# Reshaping a minibinder against a bacterial FMN reductase-like protein

The starting design is a 94-residue minibinder that rests its third and fourth helices against the target, a bacterial NADPH-dependent FMN reductase-like domain-containing protein. All structures and outcomes here are computed, and none comes from a laboratory measurement.

Target sequence: MTLKLQTIICSTRPGRVGPSIAKWFNEFANADGRFESELVDLAEFELPIYNEPNHPRLQKYEHDHTKAWSKSVDAADAYVYVIPEYNYCPPPSFTNALDYVYTEWNYKPCGFVSYGGVSGGLRSAQLAKQLVTTLKMMPMMEGVMVQMPWNLLDENKVFQASEHHEGSGKAMLEELEKWARALQSIRGKG

Starting binder sequence: GRLHFNDEAKAELKKLYEVLMKPGSTREEIRAKFDEAMKEVQKQIGKKLSDELLDEMFDIMLVMARQDPNITEKAFREFMEFMAEGAKYEDNNQ

The two are predicted to dock like this:
Amino acid sequence: MTLKLQTIICSTRPGRVGPSIAKWFNEFANADGRFESELVDLAEFELPIYNEPNHPRLQKYEHDHTKAWSKSVDAADAYVYVIPEYNYCPPPSFTNALDYVYTEWNYKPCGFVSYGGVSGGLRSAQLAKQLVTTLKMMPMMEGVMVQMPWNLLDENKVFQASEHHEGSGKAMLEELEKWARALQSIRGKG
Amino acid sequence: GRLHFNDEAKAELKKLYEVLMKPGSTREEIRAKFDEAMKEVQKQIGKKLSDELLDEMFDIMLVMARQDPNITEKAFREFMEFMAEGAKYEDNNQ
């Protein structure tokens, strides 16, 4: 069966570079062929700071934005989060999106395409890995680090990946496939 | 534009890569090779980097090596080039 991947743009601020990087990875993942990848922009869900009254494990969602997010999350077999590093941490939008739903995440693997300055978003990705384990997810050890991404945009603001980004992306997708198939089997979809 | 290491820096980066990827290398052995490579990098970019920034770069390199234990020498050099380019524009030490 074809595995469904979501490449998720996790930044929401005006002027963000995340969409360009995510567009590259989404195309890269589709060209690789292990997954069918959909580009998902978190900003388009317009999630306010967490406002559901019921615990998400109950799946008793009151708001349309939550129901839309739940449907999107539920549809994927695996995720790649395209994530900036803000003050060492994931952006508040990412943490917020994780908080909104629970069961939809369960028994699914994820990877990170992190970005930032000198660190390439490394610290943000490492912290995010701790968070996703609370959702019964499996984060990949392999990941893509994009240092100084604003220096890697061409004249049309299109992100230009290097050999190191592509090699890391391939390694991440190879591992992600193994886990996605194993966990899909656990969920009874395999 | 983009920073590409000259031959002197490449030679030192190769030695660093070998120690970094060799099983059993100590943190001290890796740091010594990192310091030698950064001498050539600083010479090429014309800027002395602060001790704090060099410490940070070293730690980032170690985490990268854990994340991609099969990184090729060329990909490692590109990673270090991107890092050094970013570091060039940081507020410098004395």

On binder helix 3, Glu56 forms a salt bridge with target Arg123. Binder Ile60 lies against target Val118, Ser119 and Leu122, while binder Val63 and Met64 meet target Leu122 and Met145, respectively.

On helix 4, binder Phe79 covers target Met145, Gln147 and His164, and binder Phe82 touches target Gln147, Leu152, Ser162 and His164. Around them, the binder's Lys74 pairs with target Glu163, its Ala75 sits on His164, its Glu78 hydrogen-bonds to the backbone of both, and its Met83 reaches target Val118.

## A75H

With A75H in place, binding is expected to decrease relative to the starting design. The small methyl group of binder Ala75 fits against target His164, whereas the mutant cannot be placed reliably on the target. A histidine ring may need more room than this spot offers. Alanine stays.

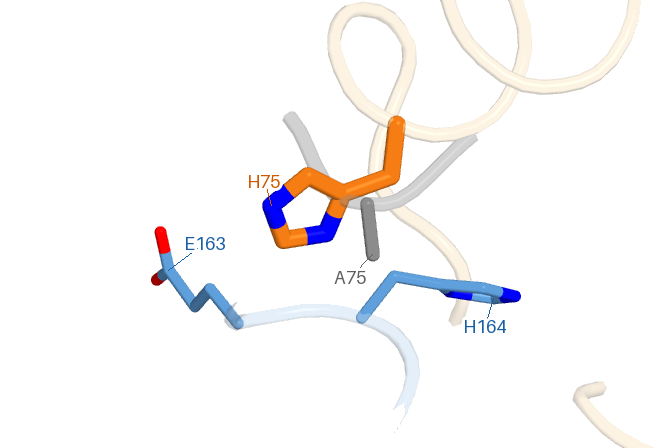
A75H beside target Glu163 and His164, with the old side chain in gray, the new one in orange and target residues in blue. Only one of the repeated predictions is pictured each time, with dashes for its possible hydrogen bonds; only those that persist from model to model count as bonds in the text.

## V63M

The computed result for V63M is essentially unaltered binding. The longer side chain keeps target Leu122 and also reaches Arg123, but helix 4 gives up contacts, including that of binder Phe79 with target His164. Gains and losses may cancel, and the starting design remains the current lead.

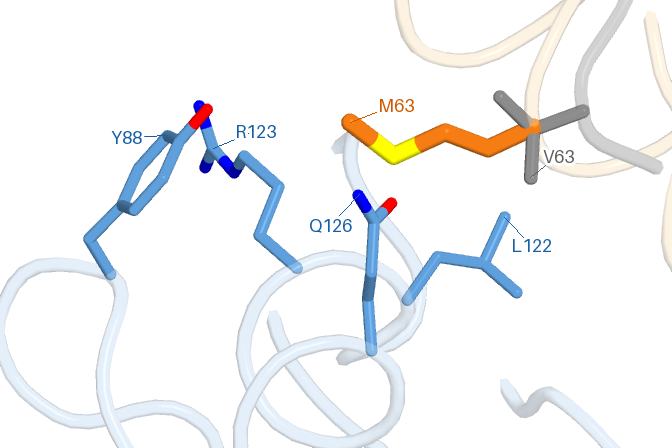
V63M near target Leu122, Arg123 and Gln126.

## F79D

In models of the complex, the F79D mutant binds far less favorably than the current lead. The binder's phenyl ring lies across target Met145, Gln147 and His164, and with aspartate no dependable arrangement emerges. The replacement probably both removes nonpolar packing and puts a charge where water cannot easily reach it. Phe79 is retained.

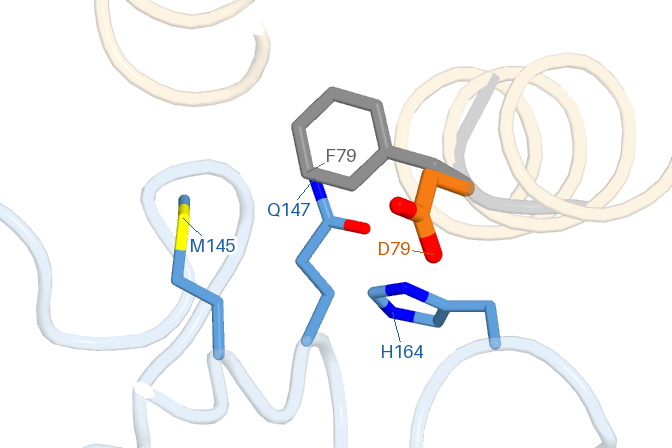
F79D laid onto the earlier design's pose, with target Met145, Gln147 and His164.

## I60H + A75L

The I60H + A75L mutant is predicted to bind much less avidly than the current lead. It alters both helices, where binder Ile60 meets target Val118, Ser119 and Leu122 and where binder Ala75 meets target His164, and its position on the target becomes uncertain. Either a polar ring on a largely nonpolar patch or extra bulk in alanine's place could be responsible. Neither is kept.

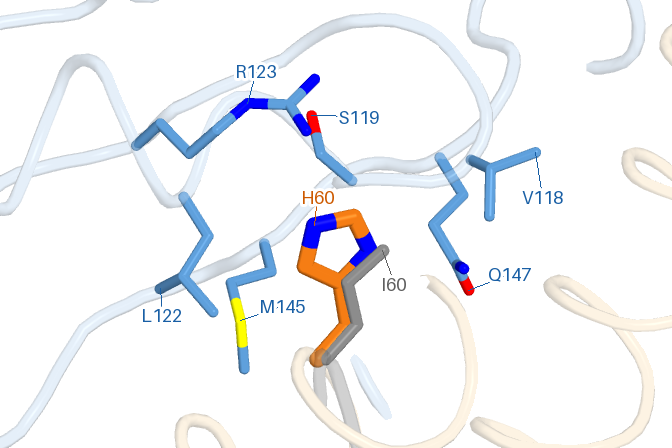
I60H among target Val118, Ser119, Leu122 and Met145.

## Q67M + F79I

With Q67M + F79I, predicted binding suffers. Binder Gln67 only grazes the target around Met141 to Met145, while binder Phe79 is well seated. The mutant yields no trustworthy complex, so the loss of the polar amide cannot be separated from the exchange of a flat ring for a branched chain. The current lead stands.

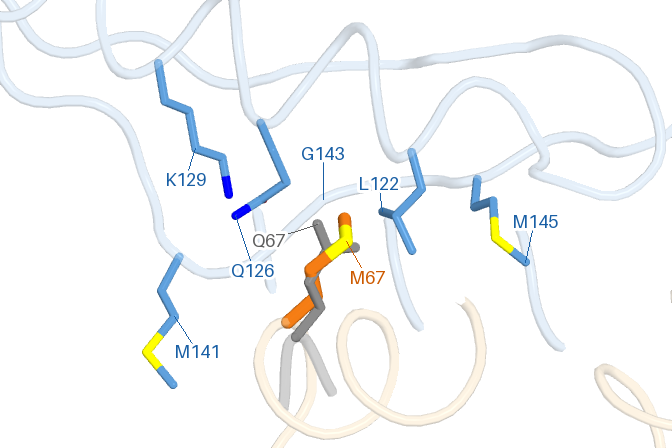
Q67M near target Lys129, Met141, Gly143 and Met145.

## F79V

Once F79V is introduced, binding is expected to stay level with the current lead. Valine still touches target Met145 and His164 and makes a backbone hydrogen bond with Gln147. Binder Val63 gains target Gln126, while binder Phe82 loses target Ser162. Set beside the aspartate result, this suggests that position 79 needs nonpolar character more than an aromatic ring. With no clear gain, Phe79 stays.

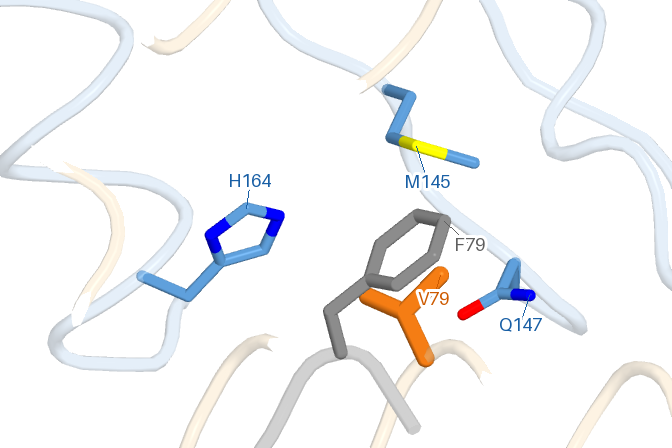
F79V against target Met145, Gln147 and His164.

## I60M

Computed binding for I60M is much weaker. The fit of binder Ile60 against target Val118, Ser119 and Leu122 gives way to a poorly defined complex. Methionine is also hydrophobic, so shape is the likelier issue: a long, flexible chain may substitute badly for a compact, branched one. The replacement is dropped.

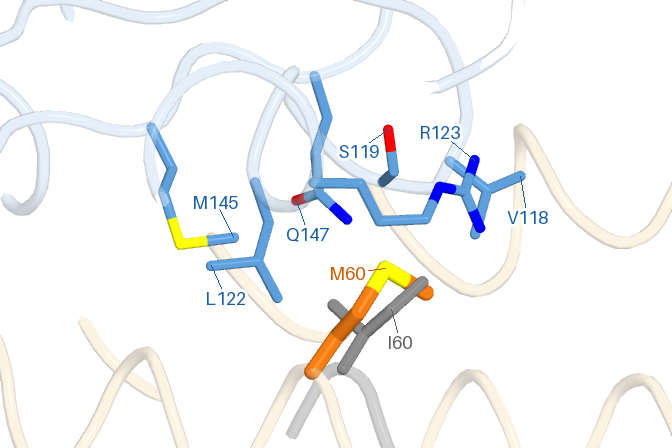
I60M beside target Val118, Ser119 and Leu122.

## F82H

In the modelled complex, the F82H mutant binds more favorably than the current lead. Histidine keeps phenylalanine's packing against target Gln147 and Leu152, trades Ser162 and His164 for Met148, and hydrogen-bonds to the Gln147 backbone. Binder Ile60 and Val63 gain target Met145, although the salt bridge from binder Lys74 is among the contacts lost. A ring that can also hydrogen-bond seems to suit this partly polar surface. The mutant becomes the current lead.

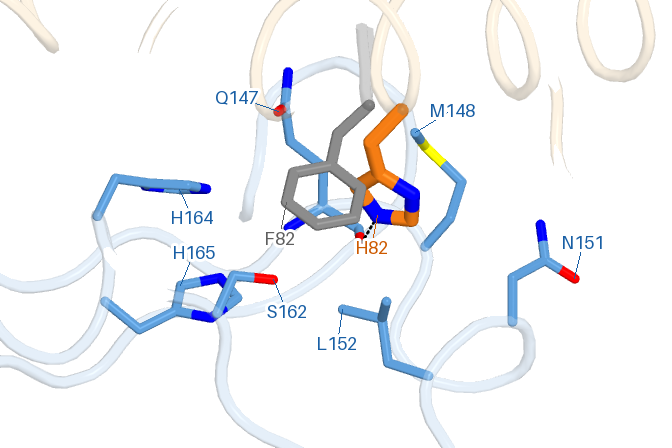
F82H among target Gln147, Met148, Leu152, Ser162 and His164.

## M64D

The M64D mutant is expected to bind far less avidly than the current lead. Binder Met64 now only brushes target Met145, yet with aspartate the binder finds no convincing placement. That light contact hardly explains so large a loss, but shielding a carboxylate from water beside a nonpolar residue might. Met64 stays.

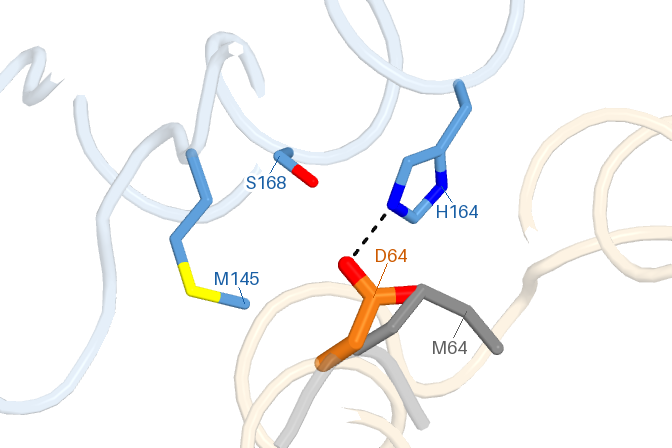
M64D near target Met145, His164 and Ser168.

## I60V

As for I60V, predicted binding is about the same. Valine retains target Ser119 and Met145 and exchanges Val118 for Leu122. Binder Glu56 picks up target Val118 and Ser119, perhaps making up for the missing carbon. The current lead keeps Ile60.

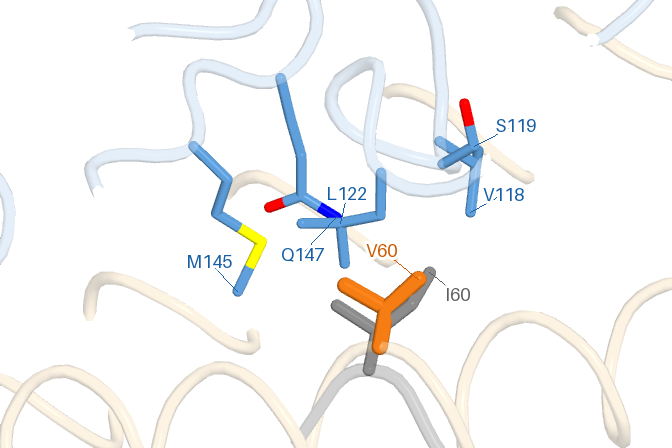
I60V with target Val118, Ser119, Leu122 and Met145.

## A75N

With A75N in place, binding is expected to fall below that of the current lead. Binder Ala75 now touches target Glu163. Asparagine adds target His164, and the salt bridge from binder Lys74 returns, but binder Ile60 and Val63 lose target Met145. As with histidine, extra bulk here may disturb how the helices sit, even though local contacts increase. Alanine is retained.

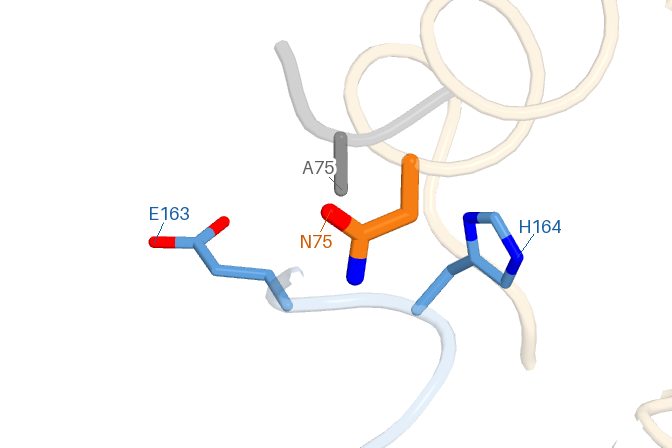
A75N beside target Glu163 and His164.

## I71S

The computed result for I71S is tighter binding. Ile71, in a binder loop, scarcely reaches target His164, and serine makes no lasting contact, so local packing does not explain the gain. The loop may instead let the binder settle differently: its Arg2 gains target Leu152, and its Gln67 meets target Glu142 and the Met141 backbone, while its Ile60 and Val63 leave target Met145. I71S joins F82H in the current lead.

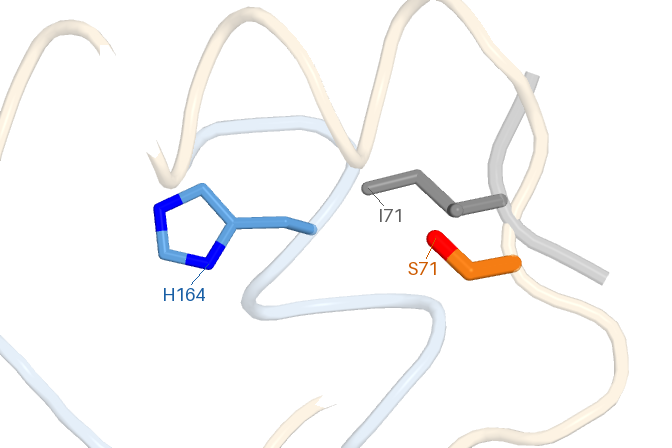
I71S near target His164.

## L53V + M83G

In models of the complex, L53V + M83G binds much less favorably than the current lead. Binder Leu53 only skims target Val118, whereas binder Met83 rests on target Val118 and Gln147. The mutant has no reliable bound position. Glycine removes a side chain and tends to destabilize helices, making it a plausible cause, but the pair does not isolate it. Both replacements are discarded.

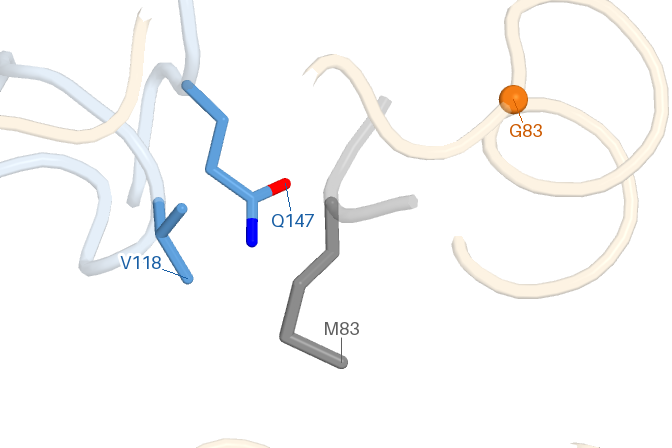
M83G laid onto the earlier design's pose, with target Val118 and Gln147.

## I60V in the Ser71 background

Made in the current lead, I60V is predicted to bind far less avidly. Binder Ile60 here touches target Val118 and Ser119, while valine touches Ser119 and Met145. Distant contacts also disappear, including binder Arg2 with target Leu152 and binder Lys74 with target Glu163. The same replacement is neutral alongside Ile71, so tolerance apparently depends on how the rest of the binder sits. Ile60 stays.

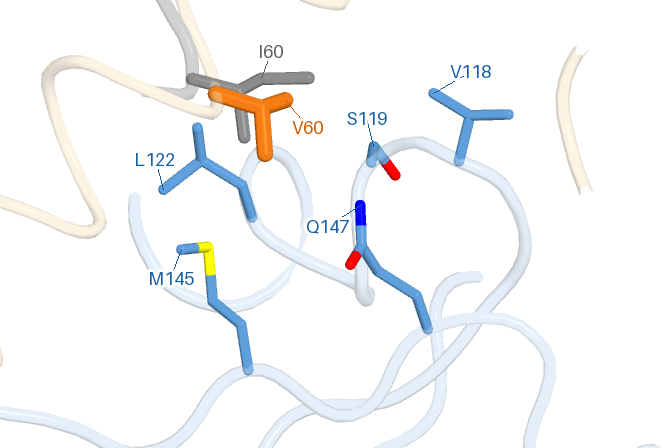
I60V against target Val118, Ser119 and Met145.

## H82L

With H82L, modelled binding suffers greatly. In the current lead, binder His82 lies against target Gln147, Leu152 and His164 and hydrogen-bonds to His164. Leucine keeps only Leu152, suggesting that hydrophobic bulk cannot stand in for a flat, polar ring. Histidine is kept.

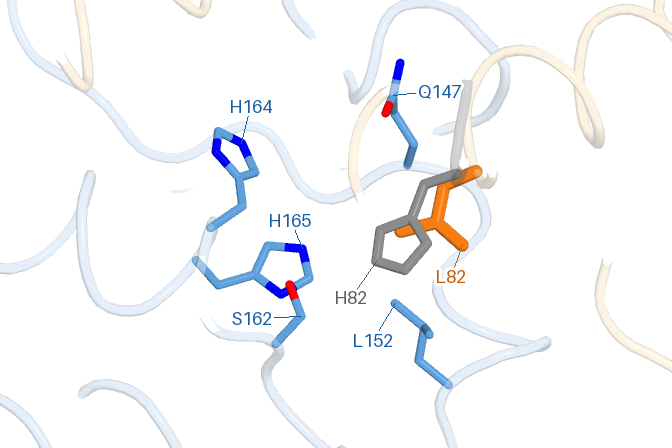
H82L among target Gln147, Leu152 and His164.

## D68Y + S71M

Once D68Y + S71M is introduced, binding is expected to increase relative to the current lead. In the binder loop, Asp68 hardly reaches target Gly167, Ser168 and Ala171, whereas tyrosine settles on Gly167 and Ser168, small residues that plausibly leave room for a ring. Binder Met71, like serine, has no persistent target contact. Binder Met64 gains target His164, though binder Gln67 and Glu78 lose hydrogen bonds to the target backbone. Neither replacement can be credited alone, and both pass into the current lead.

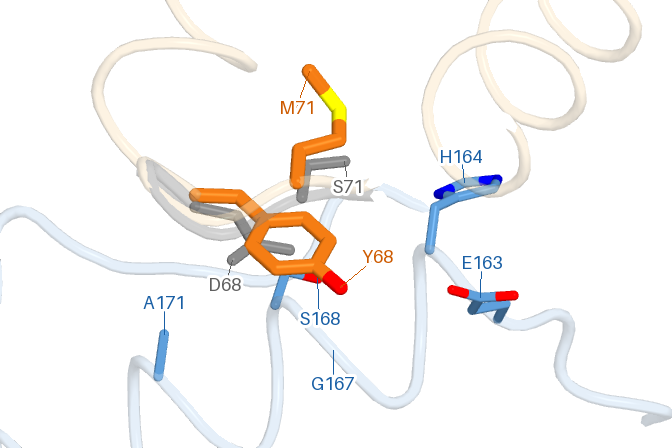
D68Y + S71M near target His164, Gly167, Ser168 and Ala171.

## E56Y + H82S

Computed binding for E56Y + H82S is weaker. Binder Tyr56 replaces the salt bridge to target Arg123 with hydrogen bonds to Ser119 and Arg123. Binder Ser82 keeps target Gln147 but loses Leu152 and the hydrogen bond to His164. The missing charge pair, the missing ring or both may be responsible, and the pair is set aside.

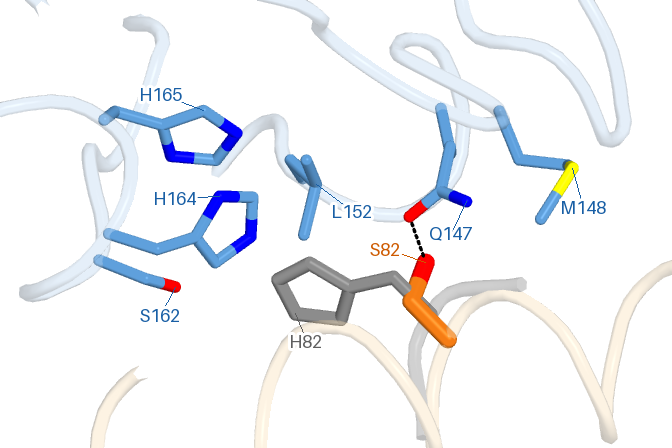
H82S beside target Gln147, Leu152 and His164.

## H82V

In the modelled complex, the H82V mutant binds far less favorably than the current lead. Valine touches only target Gln147, giving up Leu152 and the hydrogen bond to His164, and binder Glu85 loses its bond to target Asn151. Like leucine, valine seems unable to span this site or satisfy its polar groups. His82 remains.

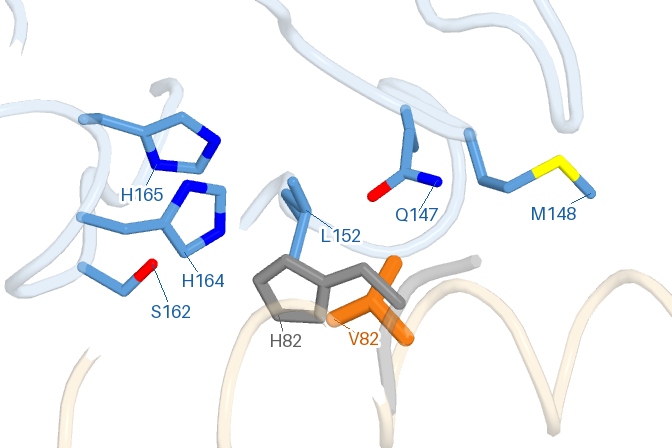
H82V with target Gln147, Leu152 and His164.

## The final design: D68Y + I71M + F82H

The best design overall is the mutant produced by D68Y + S71M, which also carries F82H. Its interface is modelled with confidence, and it is predicted to bind far better than the starting design.

Final binder sequence: GRLHFNDEAKAELKKLYEVLMKPGSTREEIRAKFDEAMKEVQKQIGKKLSDELLDEMFDIMLVMARQYPNMTEKAFREFMEHMAEGAKYEDNNQ

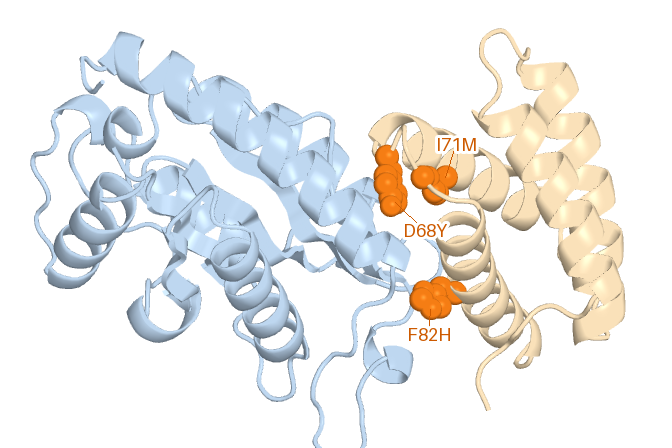
The final complex, with the target in pale blue, the binder in pale orange and the side chains from D68Y + I71M + F82H as orange spheres.

## What this target wants from a binder

The predictions favor a nonpolar center, with binder Ile60, Val63, Met64, Phe79 and Met83 covering target Val118, Leu122 and Met145. Isoleucine is the safest choice at position 60, where valine is tolerated in only one of two backgrounds. Positions 63 and 79 accept methionine and valine, respectively, at least in the starting design.

Around this center, they favor histidine at binder position 82, packing and hydrogen-bonding among target Gln147, Leu152 and His164, and a small alanine at position 75. Binder Tyr68 and Met71 are favored as a pair, with the ring over target Gly167 and Ser168. The final model also retains salt bridges from binder Glu56 and Lys74 to target Arg123 and Glu163, though neither is tested alone.

The predictions argue against aspartate at binder positions 64 and 79, methionine at 60, larger side chains at 75, and aliphatic side chains in place of the polar ring at 82.